# Nanobody design against a DUF1801 domain protein

The target is a DUF1801 domain-containing protein from a Chloroflexota bacterium.

Target sequence: MADFAAVHERLRAILVPYFGSLSVTKDGPNGVAVEYPGLEGKPWGFVAATRLGKSYVSYYLMSVYAMPDLLDSISPELRRRMQGKSCFNFTKVDESLMAELEALTAAGMARRDEMLALARAAEARRR

Starting nanobody, numbered sequentially: EVQLVESGGGVVQPGGSLRLSCVASRIKLADIIVAWYRQTPGNQRDWLATILPGGYTQYADSVKGRFTVSRDNAKNTVYLQMNSLRPEDTALYYCRDFFGRYWGQGTLVTVSS

Computed backbone of the complex, before any changes:
Amino acid sequence: MADFAAVHERLRAILVPYFGSLSVTKDGPNGVAVEYPGLEGKPWGFVAATRLGKSYVSYYLMSVYAMPDLLDSISPELRRRMQGKSCFNFTKVDESLMAELEALTAAGMARRDEMLALARAAEARRR
Amino acid sequence: EVQLVESGGGVVQPGGSLRLSCVASRIKLADIIVAWYRQTPGNQRDWLATILPGGYTQYADSVKGRFTVSRDNAKNTVYLQMNSLRPEDTALYYCRDFFGRYWGQGTLVTVSS
Repeated sequence: MADFAAVHERLRAILVPYFGSLSVTKDGPNGVAVEYPGLEGKPWGFVAATRLGKSYVSYYLMSVYAMPDLLDSISPELRRRMQGKSCFNFTKVDESLMAELEALTAAGMARRDEMLALARAAEARRR
Repeated sequence: EVQLVESGGGVVQPGGSLRLSCVASRIKLADIIVAWYRQTPGNQRDWLATILPGGYTQYADSVKGRFTVSRDNAKNTVYLQMNSLRPEDTALYYCRDFFGRYWGQGTLVTVSS
């Protein structure tokens, strides 16, 4: 088995700067999840997560799904690590890609008000 | 925007099980966030479960442990497995892209003795 624990720890480190401003709803060796405070347990409160898997380690980022223009500036290499429109998969620590993912995460976090507005609109469409 | 199509509803006794299906013909469901909802007359649709690309799942407290969302990429289908059904689970069930704007027809689940 590759060193997926080290990959997971590196991905977790991307989220640590936000632990003071987001609710940490899971933090263990197999996964971390962060959600907007006051919206814990709601799907529209979901922000980001990691998951240690069998074949790769995953990084889930809701902002790129909700605001896909965030992906306009990422490298082809990071794009190739995507599964669907919200998940990035890794089998090793590549610091260039980790730096890109950190920047992408920060760009999504900077658009928190837009994220919350989109989430509230999606919630309202339940009618 | 492509609407997703629900099926698999029916009449079942309390304690029974049903599996609902969510399909689309022009998009890969593996690429989107699919969410399940249900609605009773006069109420908003309640969120039940979500499955993200890559398999991350979330559940409402009211169904956690009884309902399981899953995806079969080969069949381009998302499922909602409903176990230990109760009369209060009677509703019209919908699947949708989480950020989508439109609802399909839904599939009716009736739980009665």

All structures and binding effects here are computed predictions, not experimental measurements.

Variant 1. Asp31Arg, Ile33Leu, Pro53Asn and Phe99Trp together are strongly disfavored by the calculation. In the starting template, Asp31 (CDR1) and Pro53 (CDR2) rest on target Gly84, while Ile33 (CDR1) and Phe99 (CDR3) share target Met62 and Tyr65. The variant has no reliable binding pose, and no single mutation can be blamed.

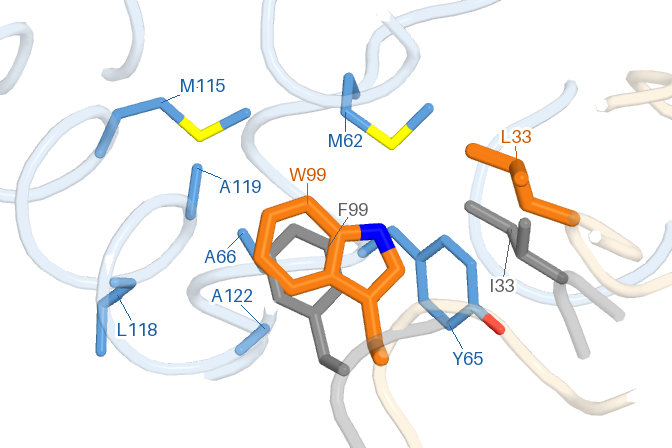
Phe99Trp and Ile33Leu near target Met62, Tyr65 and Ala122, with old side chains gray, new ones orange and target residues blue. Only one of the repeated predictions is pictured each time, with dashes for its possible hydrogen bonds; the text follows the consensus of the predictions, so the two can differ.

Variant 2. Ala30Glu is predicted to impair binding. Either side chain only grazes target Gly84, but neighboring Asp31 loses its contact with Gly84 and its backbone hydrogen bond to target Lys85. The added charge may unsettle CDR1.

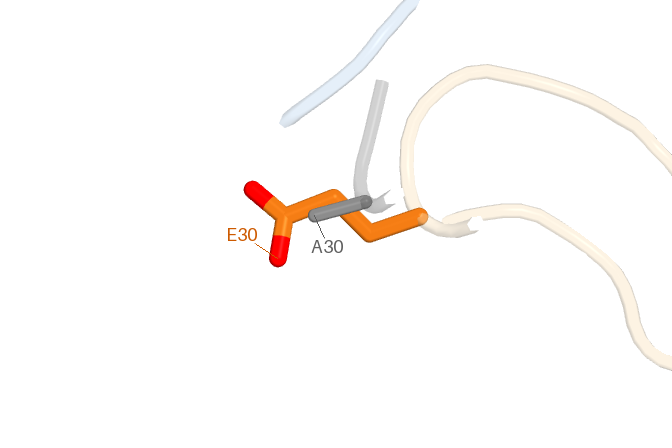
Ala30Glu, with no target residue close enough to draw.

Variant 3. The calculation strongly disfavors Gly54Ser. The glycine backbone hydrogen-bonds to target Arg51 and Tyr60, whereas serine yields no dependable pose. With proline at 53, this CDR2 turn may need glycine's flexibility.

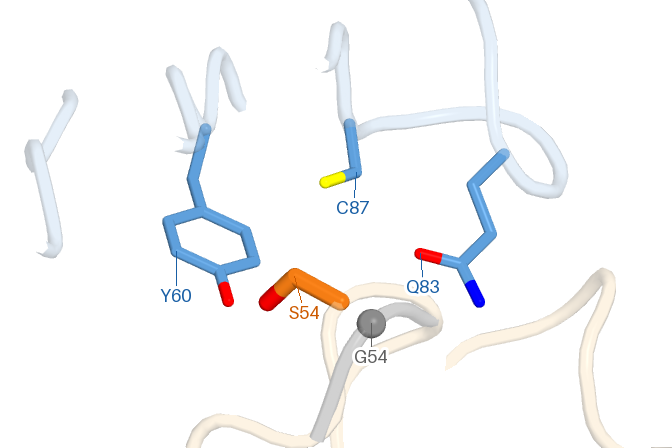
Gly54Ser laid onto the template's pose, near target Tyr60, Gln83 and Cys87.

Variant 4. Pro53Gly is predicted to improve binding greatly and becomes the template. Proline's packing on target Gly84 gives way to light contact with target Tyr60, Gln83, Ser86 and Cys87, and Asp31 loses its hold on Gly84 and Lys85. New contacts do not explain the gain; removing the rigid ring probably lets CDR2 settle better.

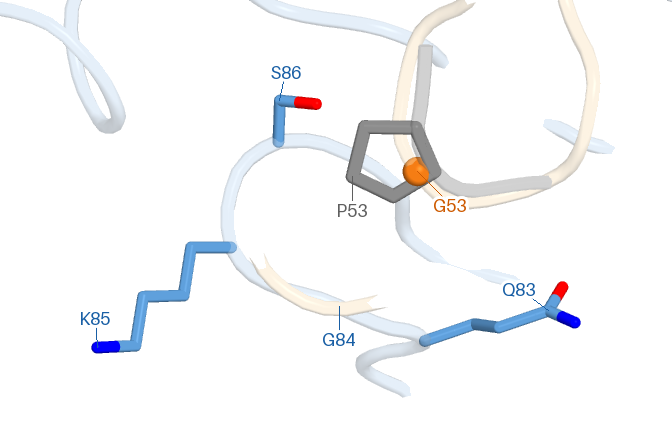
Pro53Gly beside target Gln83, Gly84, Lys85 and Ser86.

Variant 5. Leu52Phe, Gly54Asp and Tyr56Trp leave predicted binding about the same, so the template stays. Asp54 forms a salt bridge with target Arg51, which Trp56 also reaches. However, position 52 loses target Tyr60, and binder Gln58 loses target Phe46. Gains and losses may cancel.

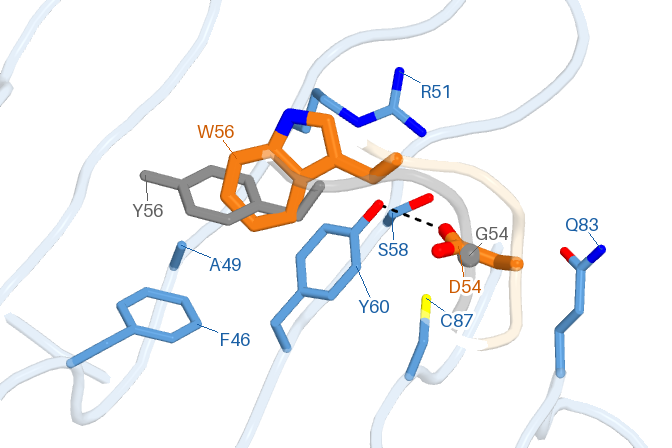
Tyr56Trp and Gly54Asp near target Phe46, Arg51 and Tyr60.

Variant 6. Gly54Asp, Phe98Leu and Arg101Lys are favored by the calculation, and all three enter the template. Asp54 hydrogen-bonds to target Tyr60, as the glycine backbone did, and adds packing on Tyr60, Gln83 and Cys87, this time without a salt bridge. In CDR3, Leu98 keeps target Pro43 and Trp44 but gives up Met62, and Lys101 lies against target Arg125 as arginine did. Framework Trp47 gains target Trp44. The credit cannot be divided among the mutations.

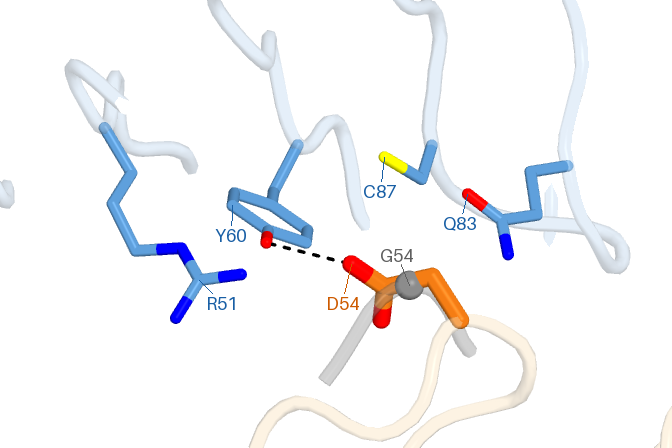
Gly54Asp near target Arg51, Tyr60, Gln83 and Cys87.

Variant 7. Ile33Val, Asp54Ser and Leu98Tyr are predicted to impair binding severely. No convincing pose emerges. The mutations shorten the side chains touching target Met62 and Tyr60, and put a large polar ring where leucine meets target Pro43 and Trp44. Any of these could contribute.

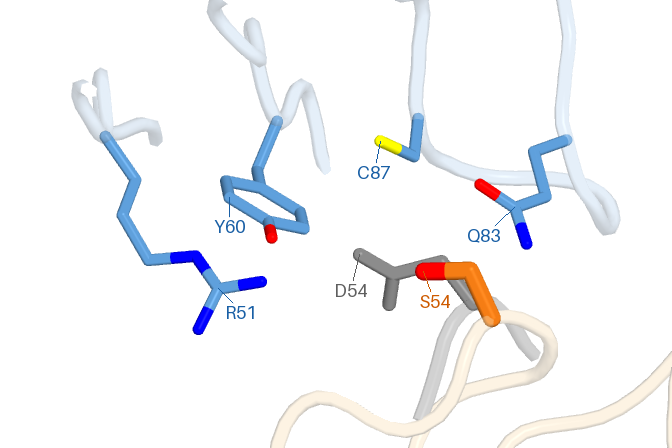
Asp54Ser laid onto the template's pose, near target Arg51, Tyr60 and Gln83.

Variant 8. Asp97Gly, Leu98Tyr and Gly100Gln, all in CDR3, are strongly disfavored by the calculation. The pose is again uncertain. Glycine cannot make the side-chain hydrogen bond from Asp97 to target Tyr65, and the other two mutations add bulk near target Pro43 and Arg125, possibly reshaping the loop.

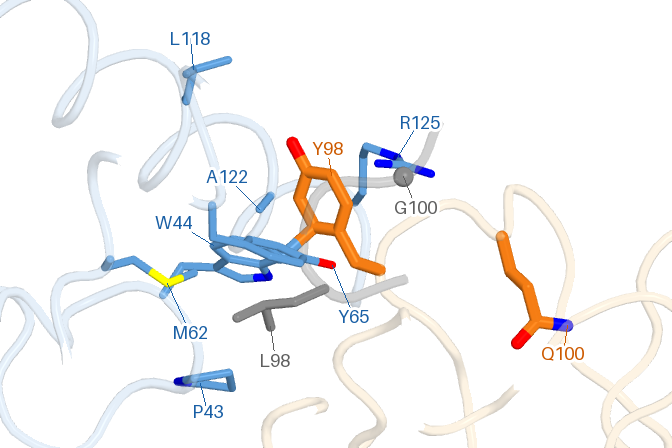
Leu98Tyr and Gly100Gln near target Pro43, Trp44 and Arg125.

Variant 9. With Gly53Leu, the calculation predicts a large impairment of binding. Leucine packs on target Gln83 and Gly84, where glycine made almost no contact, but Asp54 loses Gln83 and Cys87. Binder Arg96 also approaches target Arg125, a like charge. As with proline, a side chain here seems to hinder the seating of CDR2.

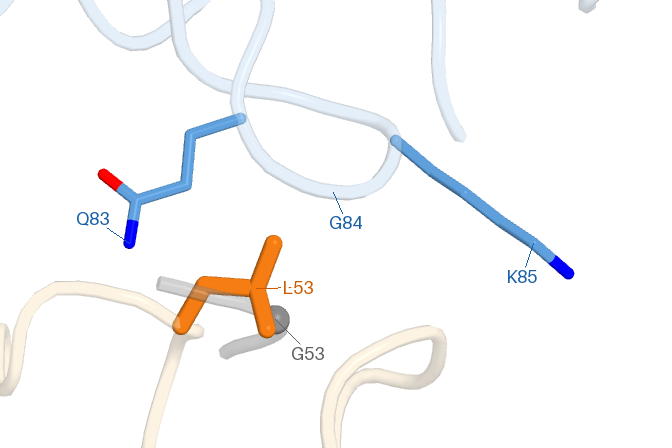
Gly53Leu beside target Gln83, Gly84 and Lys85.

Variant 10. Leu52Phe, Asp54Ser, Tyr56Trp and Thr57Ala are predicted to improve binding, and all four are carried forward. Leu52 touched only target Tyr60, whereas Phe52 also covers Phe46 and Met62. Trp56 adds target Phe46 and Ala49 to tyrosine's contacts with Arg51 and Tyr60. Ser54 keeps the Tyr60 hydrogen bond, and position 57 makes no lasting contact before or after.

Larger rings plausibly suit this aromatic patch, although the same pair brought no net gain in variant 5. Serine at 54 also appeared in the disfavored variants 3 and 7, so its effect seems to depend on the rest of the sequence.

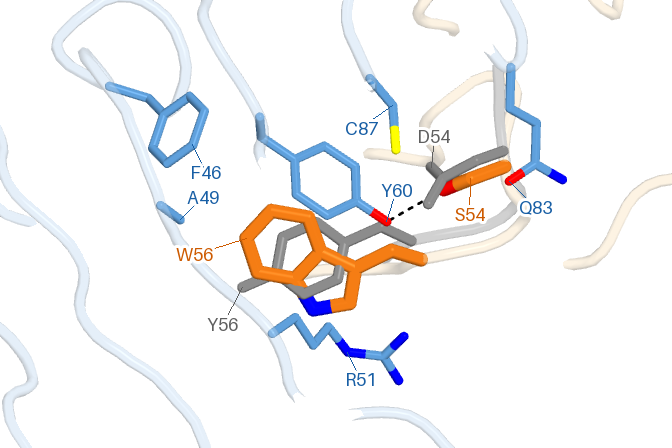
Asp54Ser and Tyr56Trp near target Phe46, Ala49, Arg51 and Tyr60.

Variant 11. Ser54Leu is disfavored by the calculation. Leucine keeps target Gln83 and reaches the target's Tyr56, but loses both the packing and the hydrogen bond with Tyr60. That polar link is probably worth more than the new hydrophobic contact.

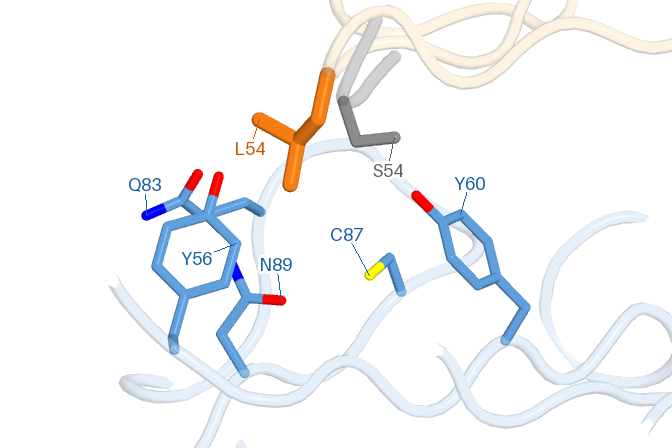
Ser54Leu near target Tyr56, Tyr60 and Gln83.

Variant 12. Asp31Glu, Ser54Tyr, Trp56Tyr and Phe99Ile are predicted to impair binding sharply. Phe99 packed against target Trp44, Met62, Tyr65, Ala66, Leu118 and Ala122, of which isoleucine retains only Trp44 and Tyr65. Binder Tyr56 no longer reaches target Arg51. Glu31 adds target Gly84 and Tyr54 hydrogen-bonds to Gln83, but these apparently cannot offset the lost packing.

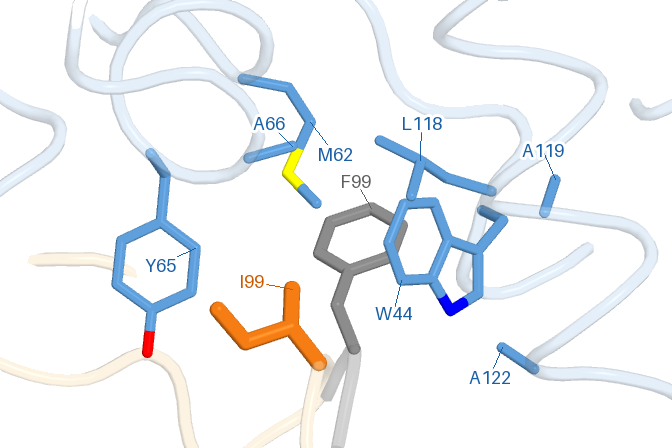
Phe99Ile among target Trp44, Met62, Tyr65, Leu118 and Ala122.

Variant 13. The calculation strongly disfavors Ala30Glu, Ile33Val, Leu98Tyr and Phe99Leu in combination. Tyr98 makes more contacts than leucine, including hydrogen bonds to the backbone of target Pro43 and Trp44. Yet Val33 loses target Met62, Leu99 packs only on Tyr65 and Ala66, and framework Gln44 lets go of target Arg126. Glu30 remains peripheral. Poorer filling around Met62 by positions 33 and 99 is one plausible cause.

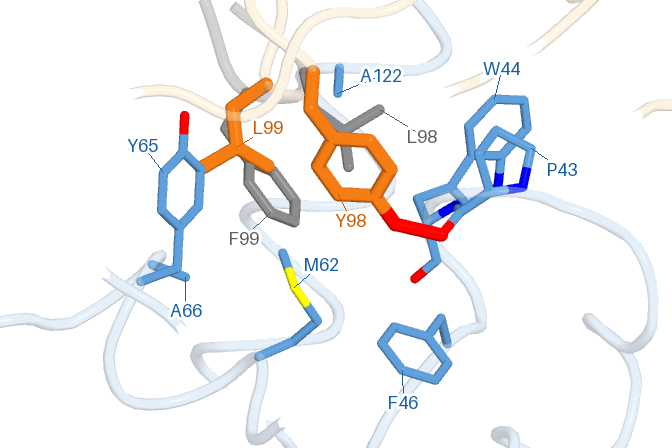
Phe99Leu and Leu98Tyr near target Pro43, Trp44, Met62 and Tyr65.

Variant 14. Ile33Tyr alone is predicted to impair binding greatly. Tyrosine preserves isoleucine's contacts with target Met62 and Tyr65 and adds a hydrogen bond to Ser86. However, Phe52 loses Met62, Ser54 loses target Gln83, and Trp47 loses target Trp44. The ring seems too large to fit without displacing other binder residues.

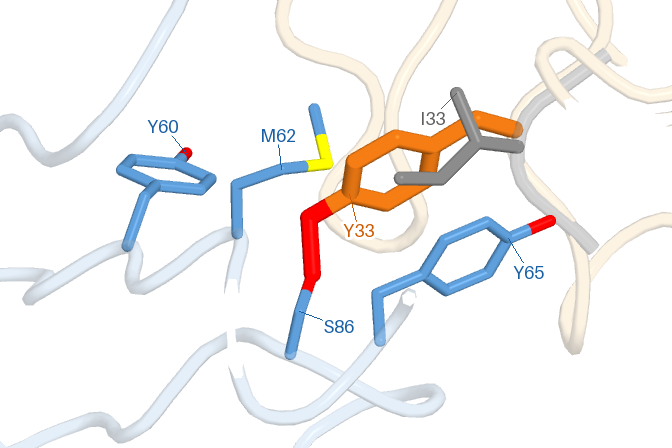
Ile33Tyr near target Tyr60, Met62, Tyr65 and Ser86.

Variant 15. Ile32Val, Ser54Asn and Phe99Val are heavily disfavored by the calculation. Position 32 only brushes target Tyr65 either way, and Asn54 keeps the Tyr60 hydrogen bond while adding one to target Ser58. Val99, like isoleucine, reaches only target Trp44 and Tyr65, making the underfilled pocket the likeliest explanation.

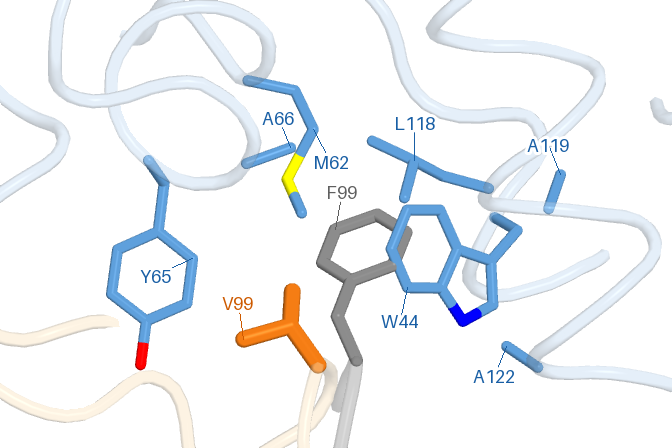
Phe99Val among target Trp44, Met62, Tyr65, Leu118 and Ala122.

Variant 16. For Phe52Val, Ser54Gly and Leu98Val, the prediction is a severe impairment of binding. Val52 keeps target Tyr60 but loses Phe46 and Met62, and Gly54 makes no hydrogen bond to Tyr60. Val98 still touches target Pro43, so the thinner CDR2 surface is the more obvious suspect.

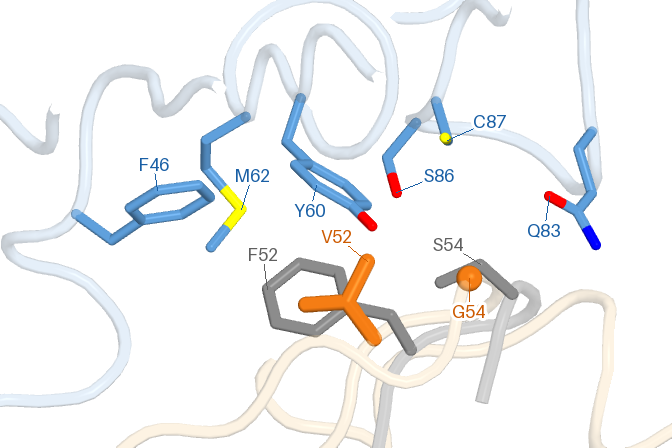
Phe52Val and Ser54Gly near target Phe46, Tyr60, Met62 and Gln83.

Variant 17. Phe52Leu, Trp56Phe and Leu98Tyr are strongly disfavored by the calculation. The mutations shrink both residues covering target Phe46 and Tyr60 and enlarge the one beside Pro43. With no trustworthy pose, contacts cannot show which matters most.

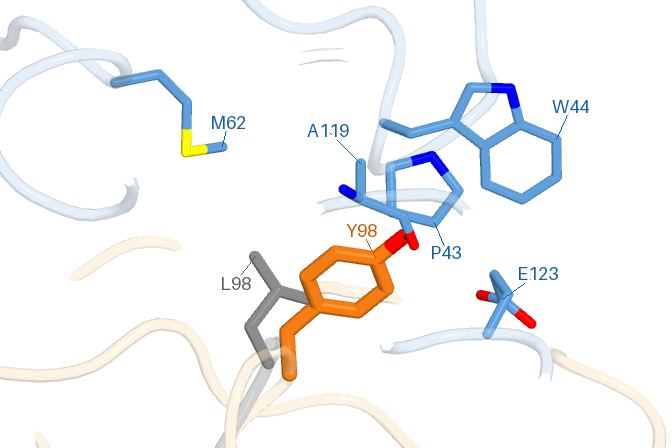
Leu98Tyr near target Pro43, Trp44 and Met62.

Variant 18. Gly53Ser, Ser54Glu, Trp56Phe and Leu98Ser are predicted to impair binding substantially. Ser53 gains a hydrogen bond to the backbone of target Gln83, and Glu54 a salt bridge with target Arg51. Meanwhile Phe56 loses target Ala49 and Arg51, and Ser98 scarcely reaches Pro43. The polar gains apparently do not compensate for reduced packing and a side chain at 53.

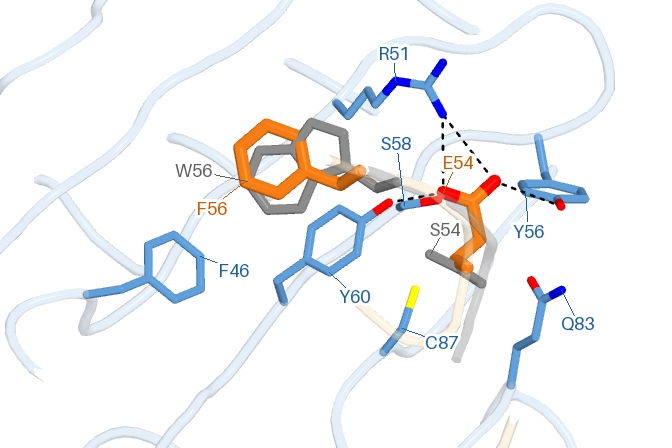
Ser54Glu and Trp56Phe near target Phe46, Arg51, Tyr60 and Gln83.

The best design overall is variant 10, which has a confidently modeled interface and is predicted to bind far better than the start. It carries Leu52Phe, Pro53Gly, Gly54Ser, Tyr56Trp, Thr57Ala, Phe98Leu and Arg101Lys.

Final sequence: EVQLVESGGGVVQPGGSLRLSCVASRIKLADIIVAWYRQTPGNQRDWLATIFGSGWAQYADSVKGRFTVSRDNAKNTVYLQMNSLRPEDTALYYCRDLFGKYWGQGTLVTVSS

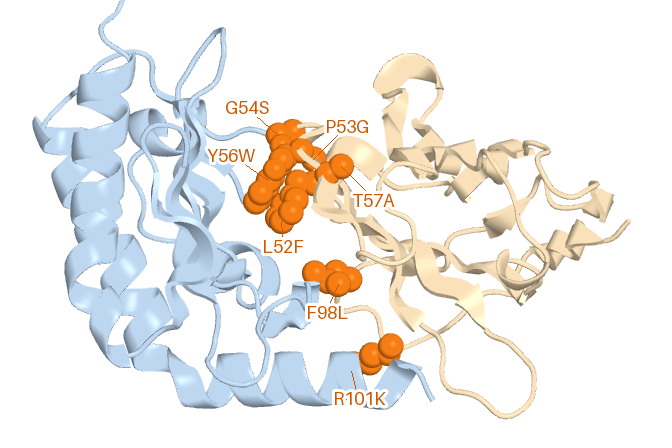
The final complex, with the target pale blue, the binder pale orange and side chains that differ from the start as orange spheres.

Against this target, the predictions favor aromatic packing in two places. Binder Phe52 and Trp56 cover the patch around target Phe46 and Tyr60. Phe99 fills the pocket formed by target Trp44, Met62, Tyr65, Ala66, Leu118 and Ala122, with the medium-sized hydrophobic Ile33 alongside. Every variant replacing Phe99 is disfavored, though each has other mutations too.

In CDR2, the predictions favor glycine at 53 and, next to it, a small hydrogen-bonding residue such as serine or aspartate facing target Tyr60. In CDR3, the favored designs keep Asp97 bonded to target Tyr65, and the best has leucine at 98 against Pro43. Framework Tyr37, Gln44, Arg45 and Trp103, never varied here, hold the target's C-terminal Arg125 to Arg127, while Trp47 rests on Pro43 and Trp44.

The calculation argues against proline or leucine at 53, leucine at 54, tyrosine at 33 and glutamate at 30. Tyrosine at 98 appears only in disfavored combinations. Extra hydrogen bonds or salt bridges bring no predicted benefit in variants that also lose hydrophobic packing and let binder Arg96 approach target Arg125, and neither variant with a salt bridge to target Arg51 improves on its template.